Client: The target is 5-carboxymethyl-2-hydroxymuconate isomerase from Burkholderiaceae: MRARRTGMPYDAGFPPSTGPGSMPHLVIELTENTRLTCSQEELLDEANAALLSSGQFQEPDIKSRCVTLSTYRQGTENVDRAFVHATLQILDGRDQAVRKELGQLVCNAISEMVRPGASAQSVQVSVNVVEMERATYSKQIVGG

The starting minibinder is: MSEEERRRREEIEDEIRVLEKRLARLERLLEALAERGNEAGFAYVFAIFRRVFARYLAVKAQQ

Computed backbone of the complex, before any changes:
């Protein structure tokens, strides 16, 4: 006999991303000494293209931005170092393999746009994928 | 060959390598979008690919 569901629905097994309406926010933080082979706008275009290629998001929902850091430290040595750290925020419900793939897509896009120098500058690129709680997320479209 | 000429040639070669990596990655994205049947996404990424490829050809012409 099948148990009847009553009261507030609770589903411990969240489904995979359903596609349309899924949000991602991508924040790319770069030390100001980071050398790119392209403009920051081109970096954002290619990061958005990578996310779109995943099939996880609708094109208009992909929102990305760069933040240039004028105050930073990496380690304790006075050496020409730079870092790029990206945070990709997505709604919860995707399994770990999908989240890992999304992070790798972003990491690859960024890494290929960082200039490999004849200089000694090393650049660390890292990506953190953060789940946002679907039940408390709010979004409205104004206009159109 | 002068030091200035050597530096210029190395810079051109470095830029070509960067552009080749970008093109290879963009090709993989295009393949993924094609497999998913995402025509609008494919067109968007293909526009990026064309711009990068045009730059690649221009830089190659300087060798």
């Amino acid at each position: 006999m099948r148990a009847r569901r009553t009261g507030m629905p609770y589903d411990a097994g969240f489904p995979p991303s359903t596609g349309p309406g899924s949000m991602p926010h991508l924040v790319i933080e770069l030390t100001e000494n980071t050398r790119l082979t392209c403009s920051q706008e081109e970096l954002l275009d290619e990061a958005n293209a990578a996310l779109l290629s995943s099939g996880q998001f609708q094109e208009p929902d992909i929102k990305s931005r760069c933040v240039t850091l004028s105050t930073y430290r990496q380690g304790t040595e006075n050496v020409d170092r730079a870092f790029v750290h990206a945070t990709l925020q997505i709604l919860d419900g995707r399994d770990q393999a999908v989240r890992k793939e999304l992070g790798q897509l972003v990491c690859n896009a960024i890494s290929e746009m960082v200039r490999p120098g004849a200089s000694a500058q090393s650049v660390q690129v890292s990506v953190n994928v953060v789940e946002m709680e679907r039940a408390t997320y709010s979004k409205q479209i104004v206009g159109g | 060959m002068s030091e200035e000429e050597r530096r210029r040639r190395e810079e051109i070669e470095d830029e070509i390598r960067v552009l080749e990596k970008r093109l290879a990655r963009l090709e993989r994205l295009l393949e993924a979008l094609a497999e998913r049947g995402n025509e609008a996404g494919f067109a968007y990424v293909f526009a990026i690919f064309r711009r990068v490829f045009a730059r690649y050809l221009a830089v190659k012409a300087q060798q």

Consultant: All structures and effects on binding described here come from a prediction model, not from experiments.

Client: What happens with leucine in place of the binder's Val18 and methionine in place of Arg22?

Consultant: The pair is predicted to be severely damaging. In the starting binder's first helix, Val18 rests on target Thr37 and Pro116, while Arg22 forms a salt bridge with target Glu46 and lies against Met113. The variant has no reliable placement, possibly because methionine cannot keep that charge pairing.

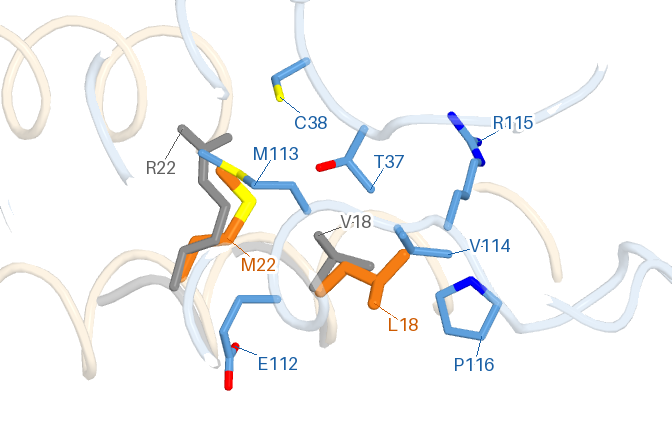
Binder Leu18 and Met22 (orange) replace the old side chains (gray) near target Thr37, Met113 and Pro116 (blue). Only one of the repeated predictions is pictured each time, with dashes for its possible hydrogen bonds; the description keeps to bonds found in a majority of the models.

Client: And arginine in place of Lys21, with aspartate in place of Val52?

Consultant: This too is predicted to be highly damaging. Lys21 only grazes target Glu112, as Val52, on the second helix, does target Glu46. No dependable complex emerges afterward. Aspartate might repel Glu46, but its effect is not isolated.

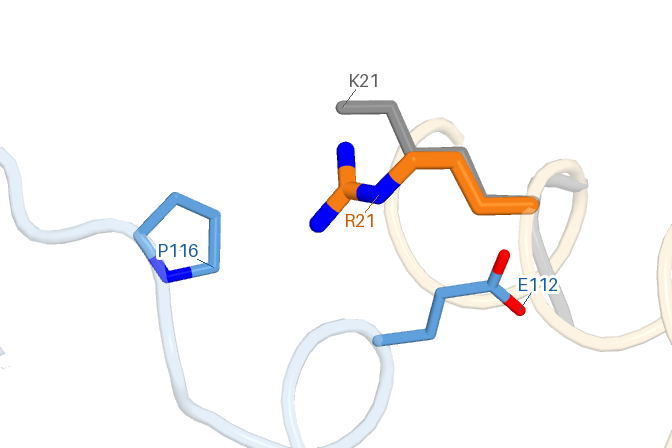
Arginine in place of Lys21, overlaid on the earlier pose, near target Glu112 and Pro116.

Client: What about methionine in place of Arg22, with tyrosine in place of Ala32?

Consultant: Together they are predicted to be damaging. Methionine again removes the charge facing target Glu46, and a bulky ring goes where alanine skims target Ser53. Either could contribute, and the resulting placement is uncertain.

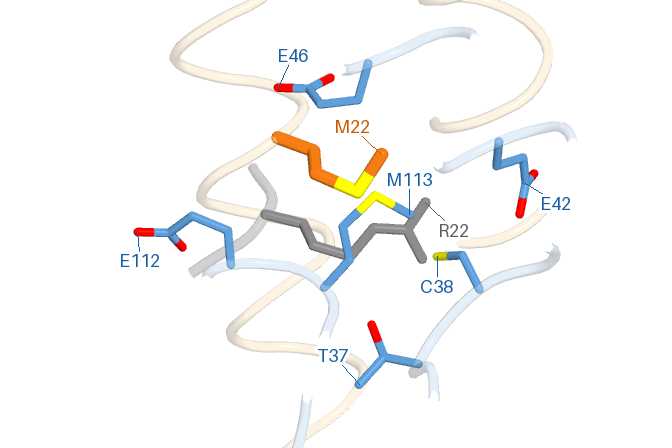
Methionine in place of Arg22, near target Glu42, Glu46 and Met113.

Client: How about histidine in place of Leu33, asparagine in place of Tyr44 and methionine in place of Val45?

Consultant: That trial is predicted to be very damaging. Leu33 covers target Leu52 and Ser53, while Tyr44 and Val45 meet target Ala49. More polar side chains may suit this largely nonpolar patch poorly, though there is no trustworthy pose to inspect.

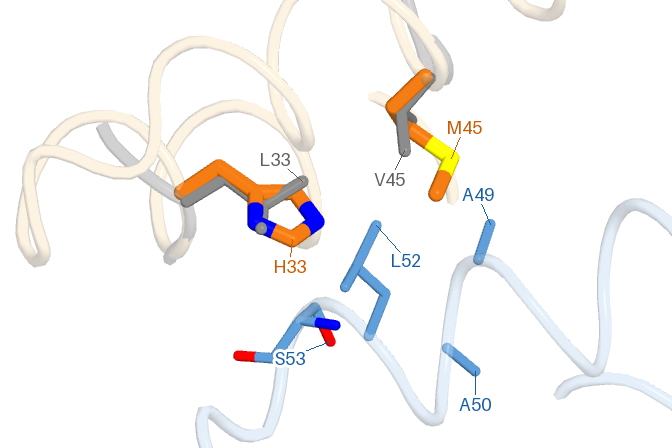
Histidine in place of Leu33 and methionine in place of Val45, overlaid on the earlier pose, near target Ala49 and Leu52.

Client: What comes of isoleucine in place of both Asp14 and Leu29?

Consultant: The combination is predicted to be advantageous and becomes the current lead. Asp14, on the first helix, has no consistent partner, whereas Ile14 reaches the nonpolar ring of target Pro116. Ile29 keeps leucine's contacts with target Ala49, Ala50 and Ser53. The added hydrophobic contact is a plausible reason, but either change may help.

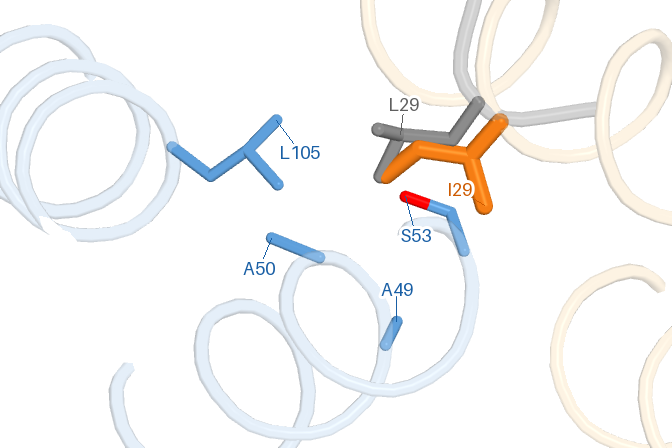
Isoleucine in place of Leu29, near target Ala49, Ala50 and Ser53.

Client: On that design, what about leucine in place of Arg22, lysine in place of Arg28 and glycine in place of Ile29?

Consultant: These are predicted to be severely damaging, leaving the binder without a credible placement. Arg28 only brushes target Glu112. The likelier costs are losing the bridge to target Glu46 and introducing glycine, which offers no side chain for packing and tends to loosen helices.

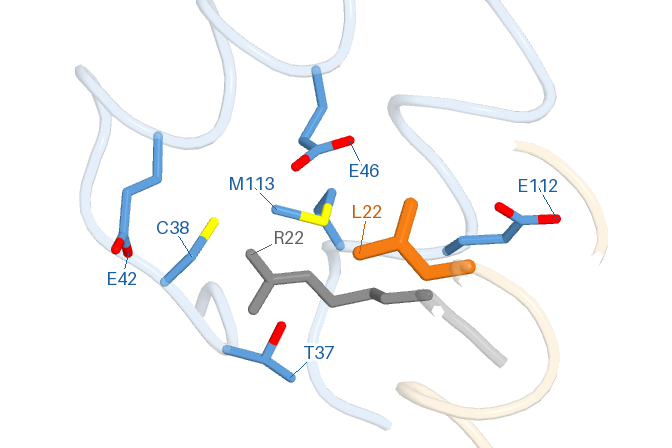
Leucine in place of Arg22, near target Glu46 and Met113.

Client: And methionine in place of Ile48?

Consultant: It is predicted to be tolerated, with essentially no difference, so the current lead keeps isoleucine. Both side chains reach from the second helix to target Asp45 and Glu46, suggesting some freedom of shape here. Binder Arg25 also gains packing against Glu46, without evident benefit.

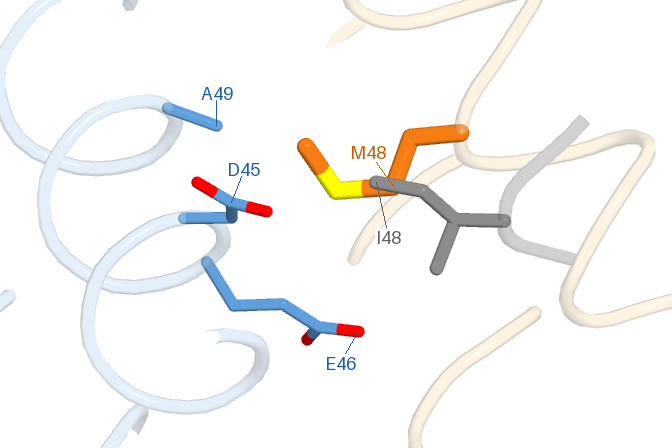
Methionine in place of Ile48, near target Asp45 and Glu46.

Client: How does the binder fare with alanine in place of Arg22 and asparagine in place of Val45?

Consultant: The effect is predicted to be strongly damaging. Alanine cannot bridge to target Glu46, and asparagine puts a polar amide where valine meets target Ala49. Both could matter, but the new arrangement is too uncertain to read.

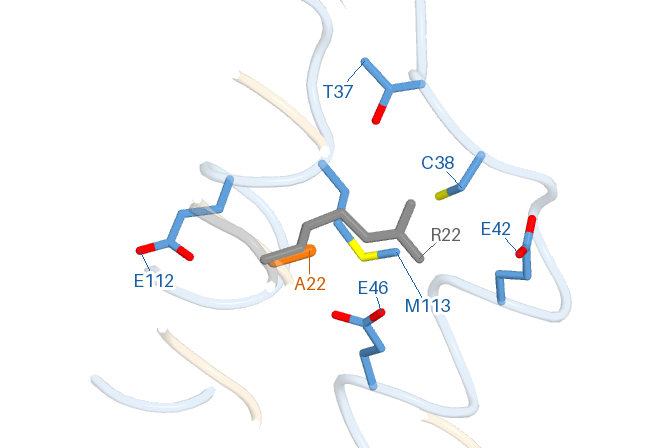
Alanine in place of Arg22, overlaid on the earlier pose, near target Glu46 and Met113.

Client: What about tyrosine in place of Arg22?

Consultant: Alone, this change is predicted to be severely damaging, and no convincing pose remains. It isolates position 22: a large ring does not substitute for arginine, probably because arginine combines a charge for target Glu46 with a long stem for packing against Met113.

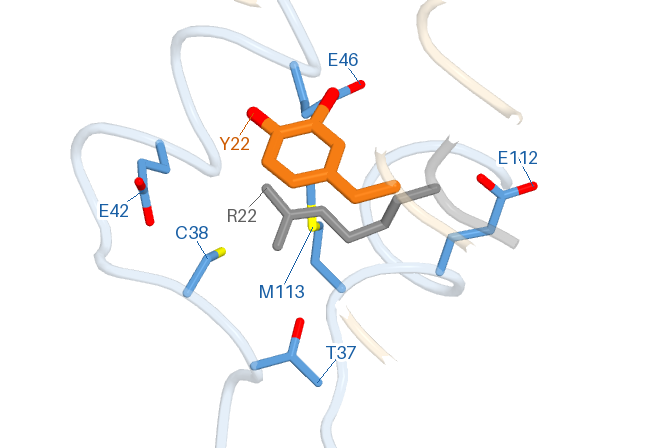
Tyrosine in place of Arg22, near target Glu46 and Met113.

Client: And arginine in place of Ile14?

Consultant: That is predicted to be damaging. The side chain leaves target Pro116 for Ala118. This suggests that isoleucine's nonpolar fit against the proline is useful.

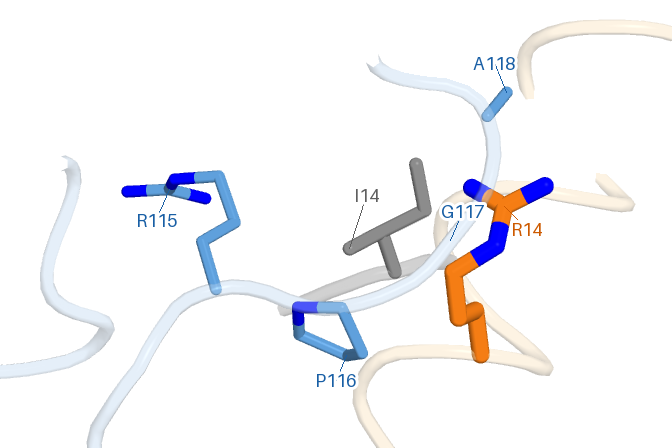
Arginine in place of Ile14, near target Pro116 and Ala118.

Client: What does methionine in place of Arg36 do?

Consultant: It is predicted to be advantageous and joins the current lead. Arg36, late in the first helix, hydrogen-bonds to the backbone of target Ser53 and Ser54 and touches Gly55. Methionine gives up those bonds and nestles against Ser53 and Gly55. Packing may be worth more here than bonds for which water competes. Elsewhere, binder Glu11 gains a backbone hydrogen bond with target Arg115, while binder Val18 loses target Pro116.

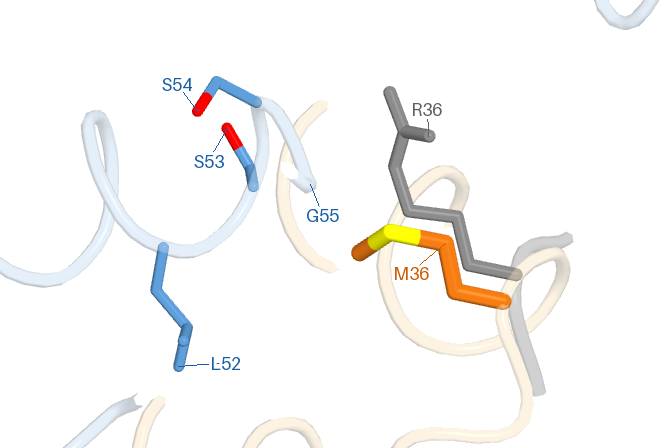
Methionine in place of Arg36, near target Ser53, Ser54 and Gly55.

Client: How about lysine in place of Arg25 and alanine in place of Ile29?

Consultant: Jointly they are predicted to be very damaging. Arg25, on the first helix, bridges target Glu46 and Glu112 and lies against Ala109; lysine keeps only Glu112. Ala29 loses target Ala49 and Ala50 and scarcely reaches Ser53. Both replacements may be too short, and a new salt bridge from binder Arg51 to target Asp45 does not compensate.

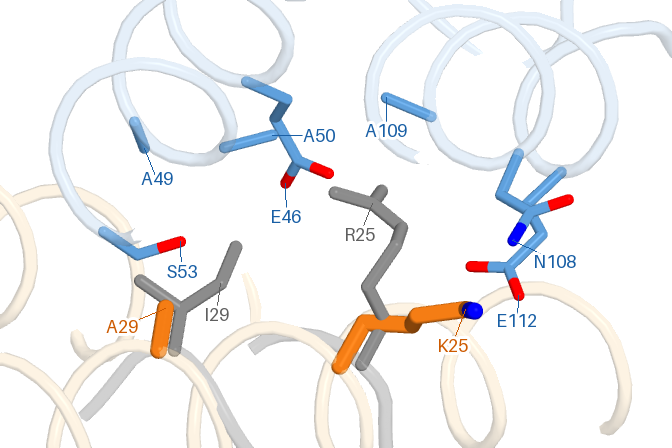
Lysine in place of Arg25 and alanine in place of Ile29, near target Glu46, Ala49 and Glu112.

Client: And serine in place of Gly41?

Consultant: Serine there is predicted to be damaging. This second-helix position grazes target Leu52 either way, and serine also brushes target Glu59. The binder even gains contacts elsewhere, so the contacts do not explain the result.

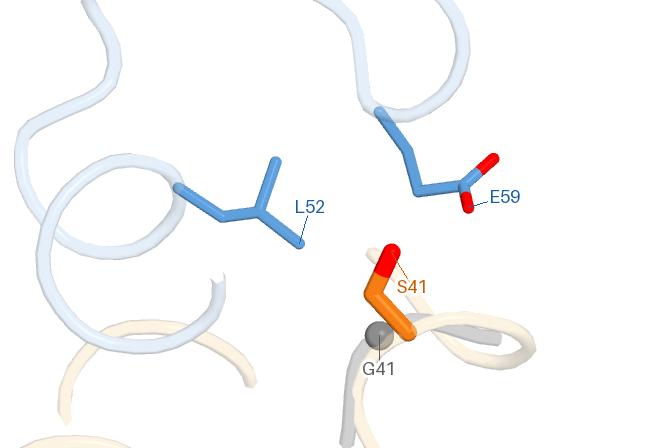
Serine in place of Gly41, near target Leu52 and Glu59.

Client: What about tyrosine in place of Arg25, with threonine in place of Glu35?

Consultant: The trial is predicted to be highly damaging. Tyr25 hydrogen-bonds to the backbone of target Leu105 and lies along Asn108, Ala109 and Glu112, but forms no salt bridges. Position 35 has no lasting contact before or after, making the lost charge at 25 the likelier cause.

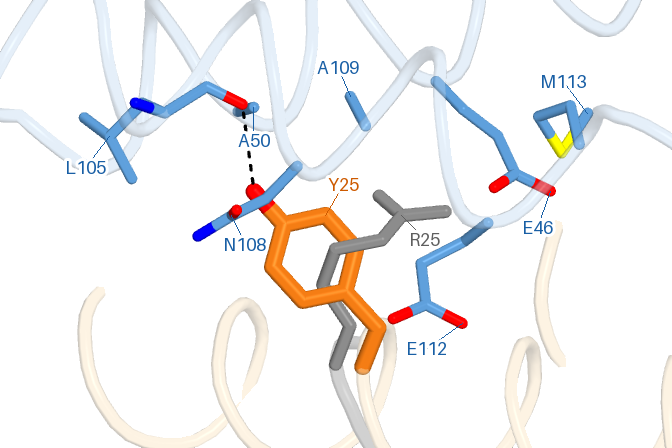
Tyrosine in place of Arg25, near target Glu46, Leu105 and Glu112.

Client: What happens with arginine in place of Lys21, tyrosine in place of Ile29 and arginine in place of Ala61?

Consultant: This set is predicted to be strongly advantageous, and all three enter the current lead. Tyr29 meets the same target Ala49, Ala50 and Ser53, perhaps covering these small residues more fully. Arg21 still only skims target Glu112, and position 61 has no regular partner, though added positive charge could suit this acidic surface. Binder Val18 regains target Pro116, while binder Glu11 loses its backbone bond with target Arg115. No single change can take the credit.

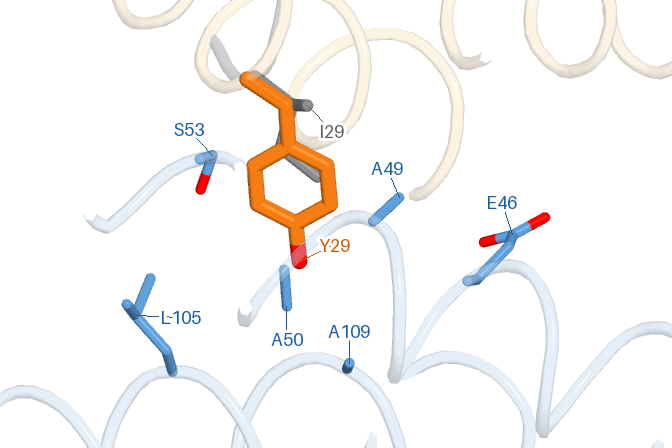
Tyrosine in place of Ile29, near target Ala49, Ala50 and Ser53.

Client: And tyrosine in place of both Arg28 and Leu33?

Consultant: That is predicted to be severely damaging. Arg28 hardly meets target Glu112, whereas Leu33 sits against target Leu52 and Ser53. A ring at 33 might crowd that spot, but the variant cannot be placed reliably enough to tell.

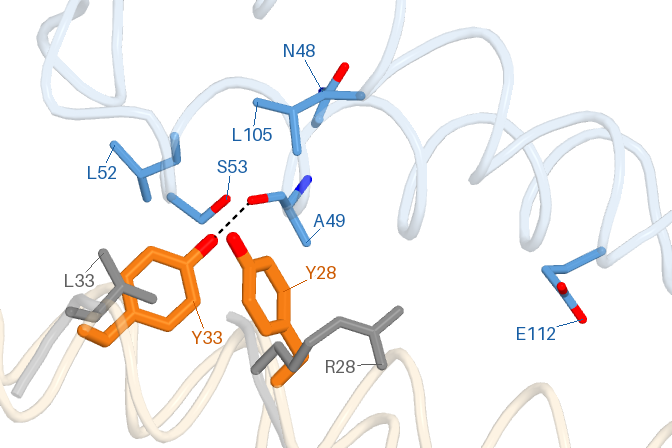
Tyrosine in place of Arg28 and Leu33, near target Leu52, Ser53 and Glu112.

Client: How about glutamate in place of Tyr29, methionine in place of Leu33 and alanine in place of Val45?

Consultant: Taken together, they are predicted to be very damaging. Positions 29 and 45 lose target Ala49, although binder Met33 and Tyr44 now touch it, and binder Leu26 loses target Glu46. Glutamate probably fits badly over alanines beside acidic residues, though the other changes may contribute.

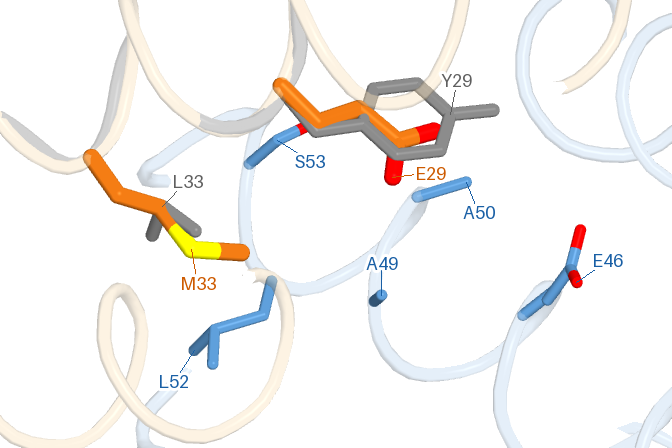
Glutamate in place of Tyr29 and methionine in place of Leu33, with the old binder overlaid on the new pose, near target Ala49 and Ser53.

Client: What about valine in place of Tyr29, leucine in place of Asn38 and isoleucine in place of Gly41?

Consultant: These are predicted to be strongly damaging, with no dependable complex. Valine offers less surface to target Ala49, Ala50 and Ser53. Binder Asn38, in the loop, and Gly41 only graze target Leu52, so replacing them might instead disturb the turn between the helices.

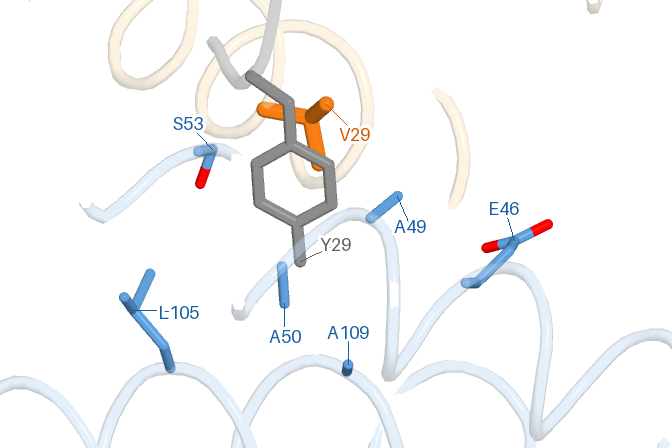
Valine in place of Tyr29, overlaid on the earlier pose, near target Ala49, Ala50 and Ser53.

Client: Which design is best overall?

Consultant: The current lead, carrying Ile14, Arg21, Tyr29, Met36 and Arg61, is predicted to be far better than the start, with a confidently modelled interface: MSEEERRRREEIEIEIRVLERRLARLERYLEALAEMGNEAGFAYVFAIFRRVFARYLAVKRQQ

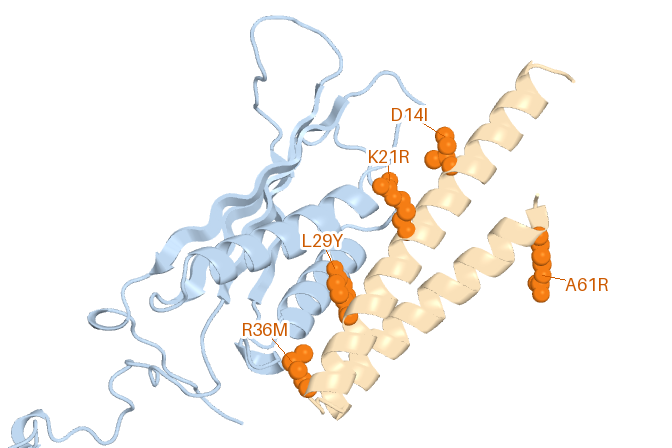
The final complex, with the target pale blue, the binder pale orange and side chains that differ from the start as orange spheres.

Client: What does this target want from a binder?

Consultant: The predictions favor a first helix combining charge pairing with nonpolar packing. Arginines at binder positions 22 and 25 engage target Glu46, with Arg25 also reaching Glu112. A large uncharged side chain at 29, tyrosine in the best combination, covers target Ala49, Ala50 and Ser53, and binder Leu33 and Met36 extend that cover to target Leu52 and Gly55. Toward the other end, hydrophobic binder Ile14 and Val18 meet target Pro116. On the second helix, Val45 rests on target Ala49, and position 48 accepts isoleucine or methionine.

The predictions argue against replacing Arg22, and against arginine at 14 or serine at 41. They also disfavor replacing Arg25, small or acidic residues at 29, rings at 33 and asparagine at 45, although those lessons rest on combined changes.